# Editing a minibinder against an Hpt domain-containing protein

The target is an Hpt domain-containing protein from Propionibacteriaceae.

Target sequence: MGPVSEDPFAAVLARIAGEARQTNLRRADHLEEALSRLSEGRLDEEGRQRAVRAAHQLAGSAGTFGHQRAGELARRIEQFLAAPQQPTTVAEALAVVAECRSELAQG

Starting binder sequence: SLEAILRSLTPEQRERIIEIWRRENGGSEDAIRFIEEVLERYNRGDPPPGPEERRLVEEFLLRVLLMAARHSPEFRELLRRA

Structure prediction before any mutation:
Amino acid sequence: MGPVSEDPFAAVLARIAGEARQTNLRRADHLEEALSRLSEGRLDEEGRQRAVRAAHQLAGSAGTFGHQRAGELARRIEQFLAAPQQPTTVAEALAVVAECRSELAQG
Amino acid sequence: SLEAILRSLTPEQRERIIEIWRRENGGSEDAIRFIEEVLERYNRGDPPPGPEERRLVEEFLLRVLLMAARHSPEFRELLRRA
Repeated sequence: MGPVSEDPFAAVLARIAGEARQTNLRRADHLEEALSRLSEGRLDEEGRQRAVRAAHQLAGSAGTFGHQRAGELARRIEQFLAAPQQPTTVAEALAVVAECRSELAQG
Repeated sequence: SLEAILRSLTPEQRERIIEIWRRENGGSEDAIRFIEEVLERYNRGDPPPGPEERRLVEEFLLRVLLMAARHSPEFRELLRRA
């Protein structure tokens, strides 16, 4: 590496952003699993709180790394998981997670 | 301006930005180290020399500051003045 004559900041930022995107894709998978368990009555309070935290961090990270739409979608999932649950809204929440994942996968 | 805000940050404020980032984003240590380095460089007036790299890093730093402002009145006030 020759940092004296070159500025590597863009390359490092791109790598860190890529790592964050992969972490957020994994968080989206966790959210999908949590919502599936919720629809089957198998999501306990600790699992719900972990999912809320995952959605929270997905929202913050995605927004900060330039995936603004994914961040907005993740906030909707966080709000859903933090509120009293309704079976018909779980299907809508799963669709939101799928859109969030699609936004992240596009890079 | 963003550069003015970044130059005005105290070491304590930069540490607080990192703490908020870690809590809210769950970021890796590589991301933390990068944020620390770029905040320090802008604080001392030494931004990336390439214009495109500077633009990209500044866009990122603005989002970092906006994230901090969502969780701290102190940073919200700093951005309102800019």

Every structure and every verdict on binding here comes from prediction, not measurement.

## Asp for Val57

Aspartate in place of the binder's Val57 probably leaves it binding far less tightly. Valine, on helix 4, grazes target Phe9 and Leu13, and the candidate cannot be placed reliably. A charge beside those nonpolar side chains may be costly to strip of water. The starting design remains the template, the best design so far and the base for each new edit.

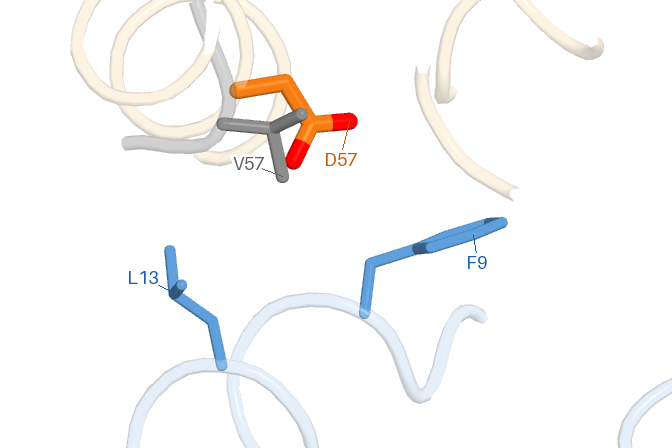
Aspartate (orange) in place of Val57 (gray), overlaid on the template's pose, with target Phe9 and Leu13 (blue). Here and below, any dashes link polar atoms that lie close in one sampled model; some don't hold up in repeat predictions, and the text doesn't count them.

## Tyr for Asp30, Asn for Pro48, Glu for Pro49

Together, tyrosine in place of Asp30, asparagine in place of Pro48 and glutamate in place of Pro49 greatly weaken predicted binding. In the template, Asp30 forms a salt bridge with target Arg15, Pro48 rests on target Phe9, and Pro49 brushes target Asp7. No dependable complex emerges, and no single edit can be blamed.

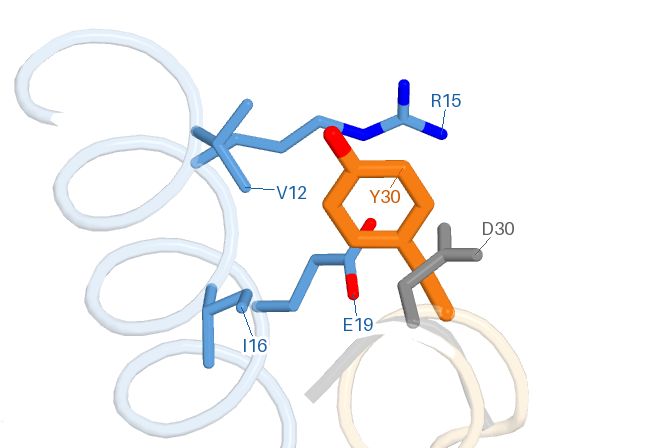
Tyrosine in place of Asp30, with target Val12, Arg15, Ile16 and Glu19.

## Phe for Arg63

With phenylalanine in place of Arg63, predicted affinity falls far below the template's. Arginine lies against target Thr64 and hydrogen-bonds to its backbone. A phenyl ring cannot donate that bond, which may be why the candidate finds no convincing position.

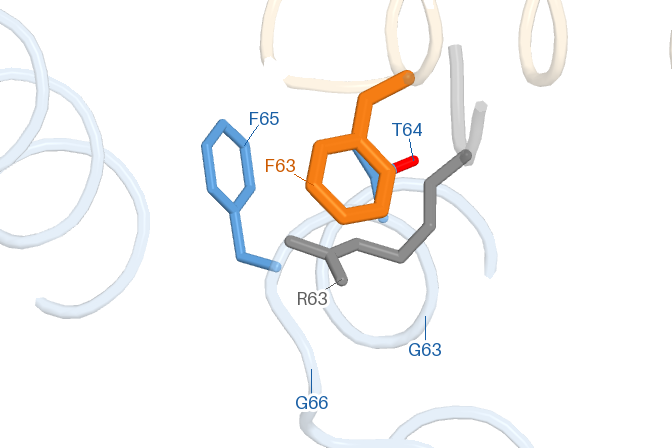
Phenylalanine in place of Arg63, with target Gly63, Thr64, Phe65 and Gly66.

## Val for Glu24

For valine in place of Glu24, the model reports severely impaired binding. Glutamate, on helix 2, touches and hydrogen-bonds to target His56, whereas nonpolar valine meets target Gly60 instead. Binder Asn25 gains a hydrogen bond to target Ser61, but bonds to target Arg27, Gln57 and Thor64 disappear, suggesting a wider disturbance.

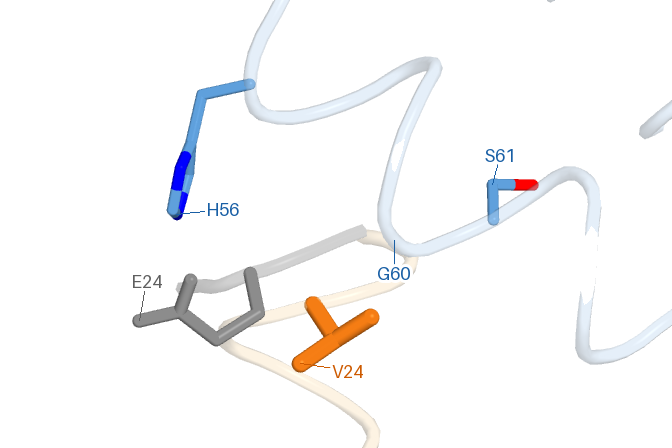
Valine in place of Glu24, with target His56, Gly60 and Ser61.

## Leu for Arg41

Leucine in place of Arg41 is likely a wash. Both side chains lean on target Phe9 from helix 3, so arginine seems to contribute packing more than charge. Binder Arg23 loses its backbone hydrogen bond to target Gln57 at no evident cost. The template keeps arginine.

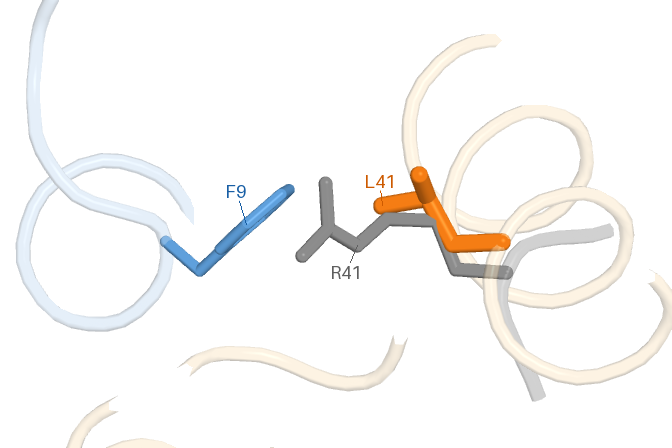
Leucine in place of Arg41, with target Phe9.

## Asp for Asn25, Val for Phe60, Ile for Val64

Aspartate in place of Asn25, valine in place of Phe60 and isoleucine in place of Val64 probably leave the binder holding much less tightly. In the template, Asn25 hydrogen-bonds to target Arg27 and Ser61, Phe60 sits against target Leu13 and Phe65, and Val64 skims target Thr64. The candidate's placement is uncertain. The new charge or the missing ring could each contribute.

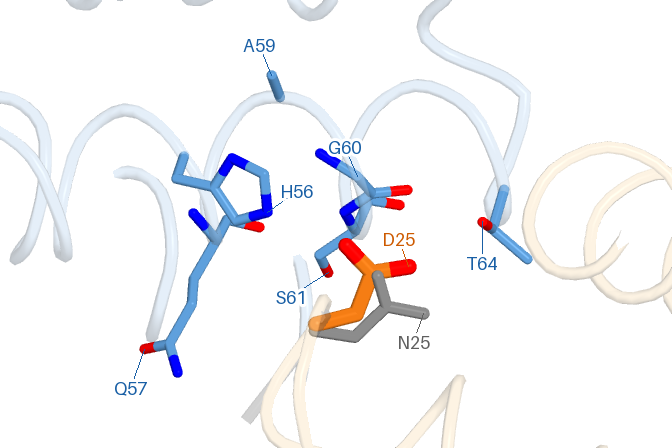
Aspartate in place of Asn25, overlaid on the template's pose, with target His56, Gln57, Gly60 and Ser61.

## Glu for Arg41

What glutamate in place of Arg41 does to predicted binding is weaken it sharply. Arginine contacts target Phe9, while the candidate yields no trustworthy complex. Since leucine is tolerated, the trouble is presumably the negative charge arriving beside that ring, more than the positive charge leaving.

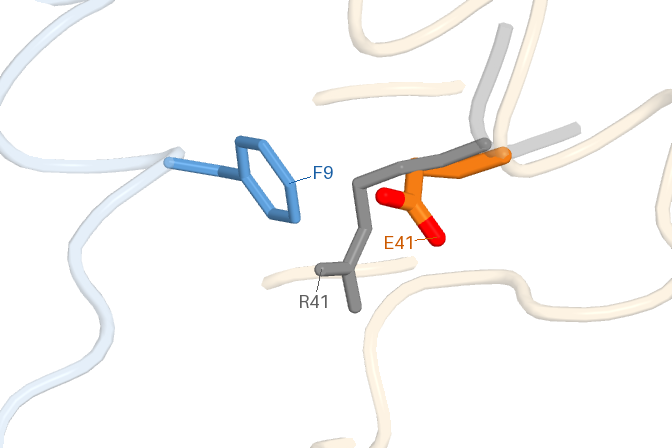
Glutamate in place of Arg41, with target Phe9.

## Phe for Ala31

Computed affinity drops steeply with phenylalanine in place of Ala31. Alanine only just reaches target Ile16, and the ring presses on both Ile16 and Phe65 of the target. However, binder Glu24 stops packing against target His56, and binder Arg23 loses its bond to target Gln57. The added bulk may nudge helix 2 out of position.

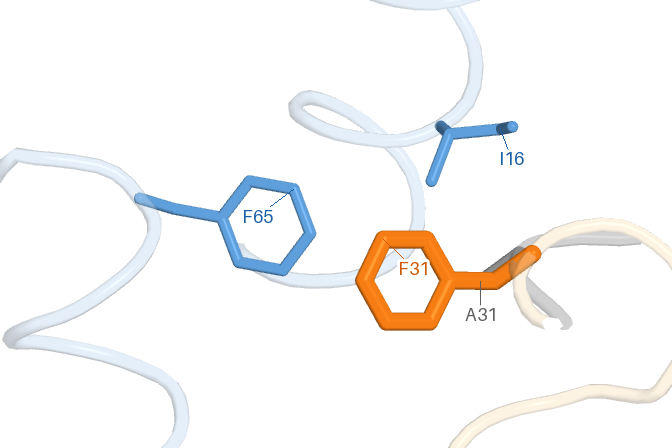
Phenylalanine in place of Ala31, with target Ile16 and Phe65.

## Lys for Glu53

The prediction for lysine in place of Glu53 is impaired binding. Glutamate lies against target Asp7 and Ala10, putting two negative charges close together. Lysine keeps the packing, removes the repulsion and forms a salt bridge with target Glu6. These favorable-looking contacts do not explain the result.

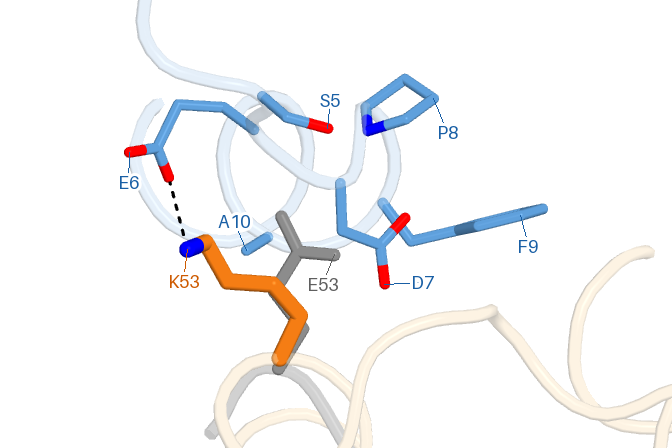
Lysine in place of Glu53, with target Glu6, Asp7, Phe9 and Ala10.

## Ile for Phe60

Isoleucine in place of Phe60 is likely a major setback. It still meets target Leu13 and Phe65, and binder Leu56 now joins it on Leu13. Yet helix 2 loses its bond to target Gln57 and its packing against target His56. A branched side chain may seat the binder differently from a broad, flat ring.

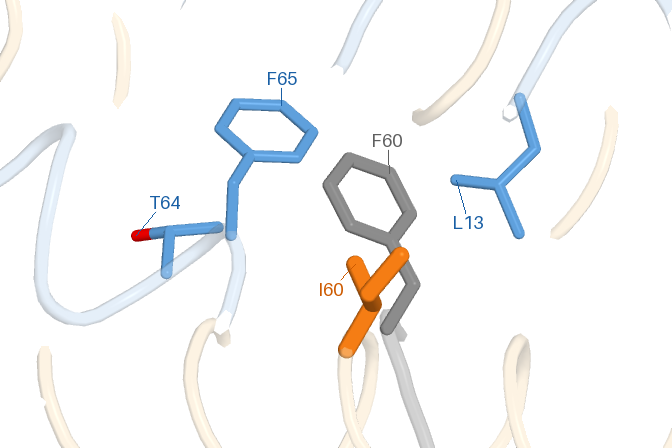
Isoleucine in place of Phe60, with target Leu13, Thr64 and Phe65.

## His for Arg22, Leu for Phe60, Gln for Arg63

With histidine in place of Arg22, leucine in place of Phe60 and glutamine in place of Arg63, the binder probably binds far less tightly. Arg22 has only glancing contact with target Gln57, but Phe60 and Arg63 between them cover target Leu13, Thor64 and Phe65. No reliable arrangement is found, which fits the earlier losses at binder positions 60 and 63 without isolating either.

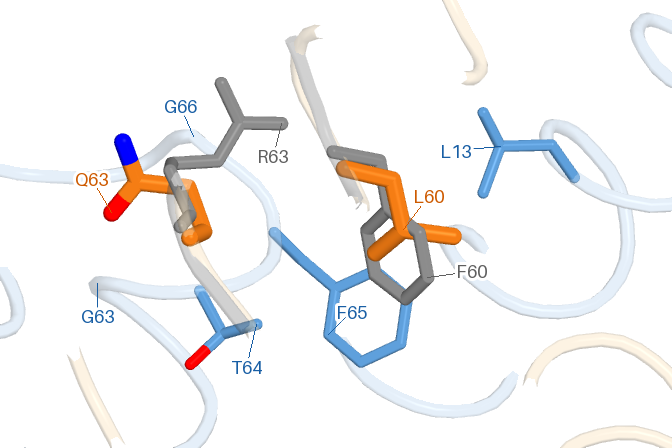
Leucine in place of Phe60 and glutamine in place of Arg63, overlaid on the template's pose, with target Leu13, Thr64 and Phe65.

## Asn for Glu53

Asparagine in place of Glu53 leaves predicted binding about as it is. The neutral amide ends the repulsion with target Asp7 and trades packing on target Asp7 and Ala10 for target Phe9. Binder Pro49 also settles on Phe9, while binder Arg23 loses its bond to target Gln57. Gains and losses may cancel, and the template is unchanged.

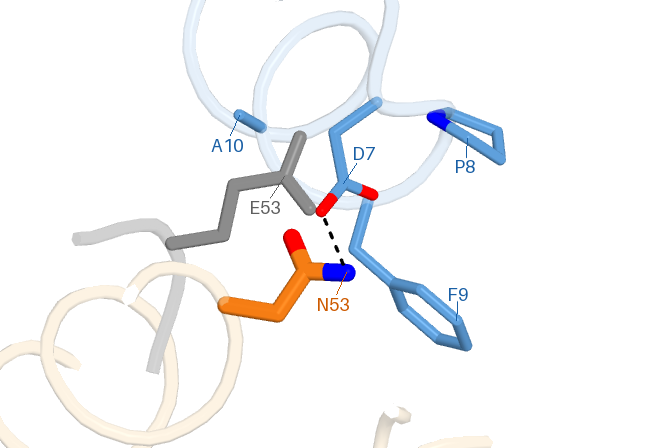
Asparagine in place of Glu53, with target Asp7, Pro8, Phe9 and Ala10.

## Ile for Phe34, Arg for Glu53, Asn for Phe60

Expected affinity decreases greatly following isoleucine in place of Phe34, arginine in place of Glu53 and asparagine in place of Phe60. The template's Phe34 spans target Phe9, Val12, Leu13 and Ile16, its Phe60 extends that cover to target Phe65, and its Glu53 adjoins target Asp7. The candidate has no clear docking position. Losing both rings is a plausible cause, though arginine may share the blame.

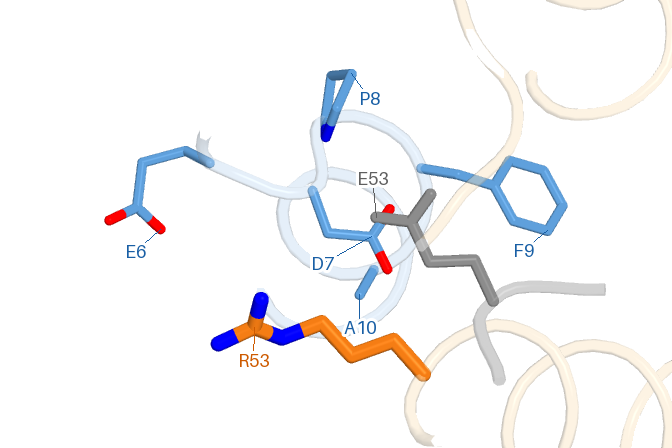
Arginine in place of Glu53, with target Glu6, Asp7, Phe9 and Ala10.

## Ala for Glu53

For alanine in place of Glu53, the model gives improved binding. Alanine touches target Asp7 without repelling it, gives up target Ala10, and binder Pro49 comes to rest on target Phe9. Lysine and asparagine also remove the negative charge, without benefit, so small size seems to matter too. This candidate becomes the template.

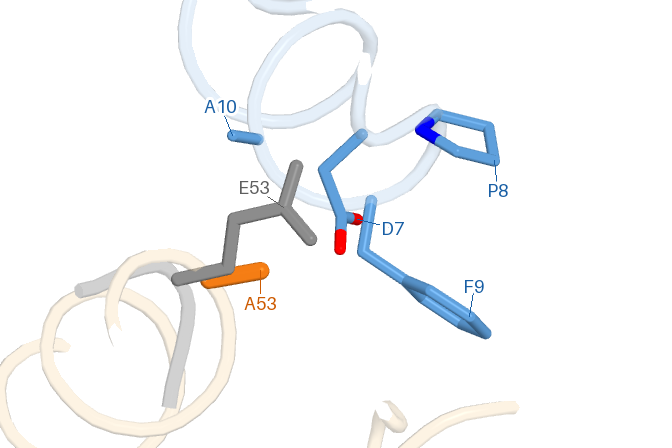
Alanine in place of Glu53, with target Asp7, Pro8, Phe9 and Ala10.

## Asn for Ala31, Tyr for Glu37, Met for Arg41

Asparagine in place of Ala31, tyrosine in place of Glu37 and methionine in place of Arg41 are likely a large step back. Asn31 contacts target Ile16 and adds hydrogen bonds to target Arg15 and Glu19. Met41 stays on target Phe9, while Tyr37 loses glutamate's faint touch there. The whole binder shifts, and although helix 2 gains some contacts, its Glu24 lets go of target His56. As with phenylalanine, a larger residue at position 31 may be responsible, but these edits are not separated.

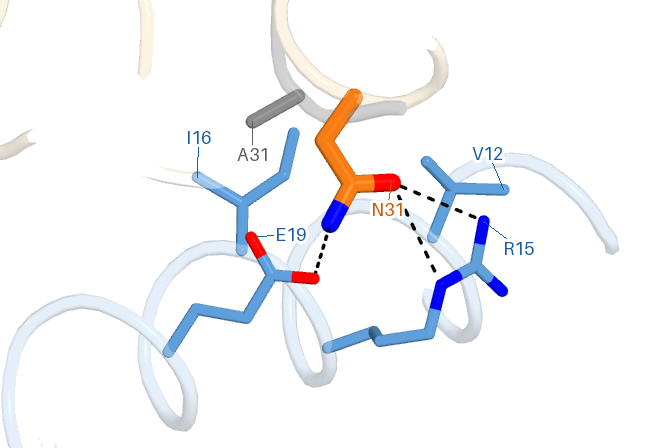
Asparagine in place of Ala31, with the template overlaid on the new pose, beside target Val12, Arg15, Ile16 and Glu19.

## Tyr for Glu24, Trp for Ala31, Arg for Gly50

Tyrosine in place of Glu24, tryptophan in place of Ala31 and arginine in place of Gly50 probably loosen binding severely. The edits remove the carboxylate that bonds to target His56 and add bulk where small residues skim target Ile16 and Asp7. Crowding is a reasonable guess, but the modelled complex is too uncertain to confirm it.

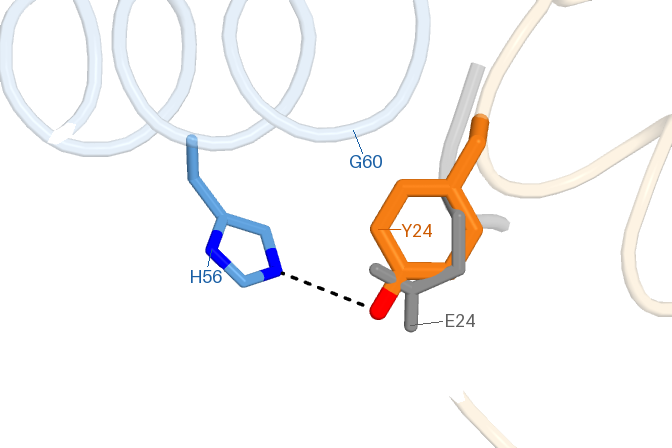
Tyrosine in place of Glu24, with target His56 and Gly60.

## Asp for Glu24, Thr for Asn25, Gln for Leu56

Aspartate in place of Glu24, threonine in place of Asn25 and glutamine in place of Leu56 together strengthen predicted binding. The shorter Asp24 retains both the hydrogen bond and the packing with target His56. Thr25 keeps the backbone bond to target Arg27, drops the bond to target Ser61, and nestles against target Gly60 and Ser61. Gln56, like leucine, hardly reaches target Ala10 and Leu13.

Elsewhere, binder Trp21 gains a hydrogen bond to target Thr64, and binder Met67 meets target Gly60. Glycine has no side chain, so compact residues opposite it may allow a closer fit. No edit can take sole credit, and all three enter the template.

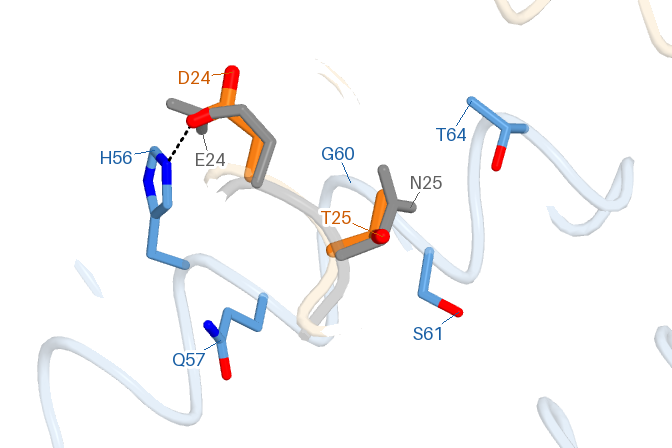
Threonine in place of Asn25 and aspartate in place of Glu24, with target His56, Gln57, Gly60, Ser61 and Thr64.

## Lys for Leu66

Predicted affinity is roughly maintained with lysine in place of Leu66. Neither side chain makes lasting contact with the target, which probably explains why a charge is tolerated. The template keeps leucine.

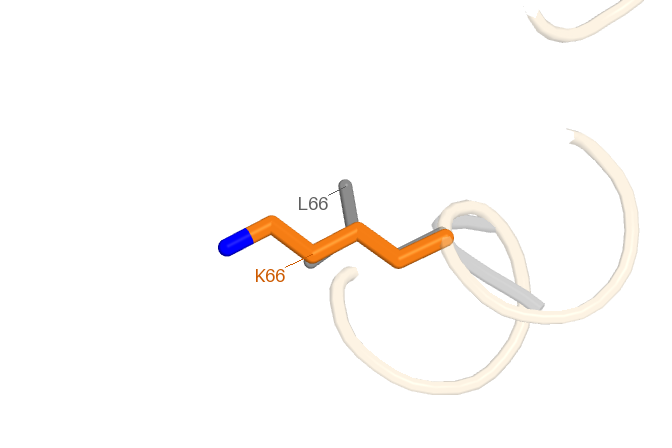
Lysine in place of Leu66, with no target residue near enough to draw.

## Lys for Pro49

Modelling lysine in place of Pro49 gives essentially unaltered binding. This loop proline rests on target Phe9, whereas lysine merely brushes target Asp7. The proline's contact appears dispensable, perhaps because other binder residues also cover Phe9. The edit is not kept.

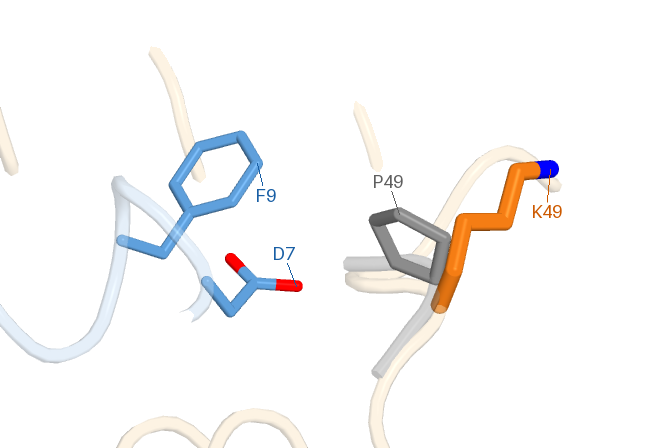
Lysine in place of Pro49, with target Asp7 and Phe9.

## The final design and what the target wants

The best design carries aspartate in place of Glu24, threonine in place of Asn25, alanine in place of Glu53 and glutamine in place of Leu56. It is predicted to bind far better than the start, with a confidently modelled interface.

Final binder sequence: SLEAILRSLTPEQRERIIEIWRRDTGGSEDAIRFIEEVLERYNRGDPPPGPEARRQVEEFLLRVLLMAARHSPEFRELLRRA

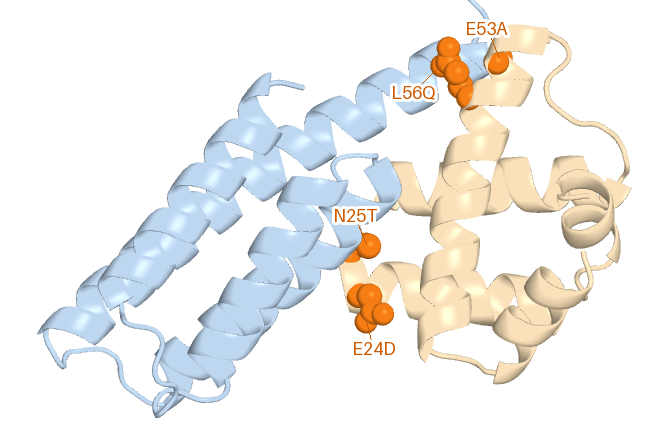
The final complex, with the target pale blue, the binder pale orange and side chains that differ from the start as orange spheres.

The predictions favor an aromatic core, with binder Phe34 and Phe60 covering the target's nonpolar patch of Phe9, Val12, Leu13, Ile16 and Phe65. The evidence is firmer for Phe60, where even isoleucine fares badly, since Phe34 is never edited alone. Binder Val38, Arg41 and Pro48 surround target Phe9, and position 41 also accepts leucine.

Beside this core, they favor compact polar residues on helix 2. Binder Asp24 bonds to target His56, Thr25 fits against target Gly60 and Ser61, and the larger Trp21 bonds to target Thr64. Arginine is best retained at binder position 63, also against Thr64, and alanine suits binder positions 31 and 53.

They disfavor bulk at binder position 31, negative charge at 41 or 57, valine at 24 and phenylalanine at 63. An added contact is not enough reason to keep an edit: here, a new salt bridge, new hydrogen bonds and extra packing each turn up in candidates predicted to bind worse.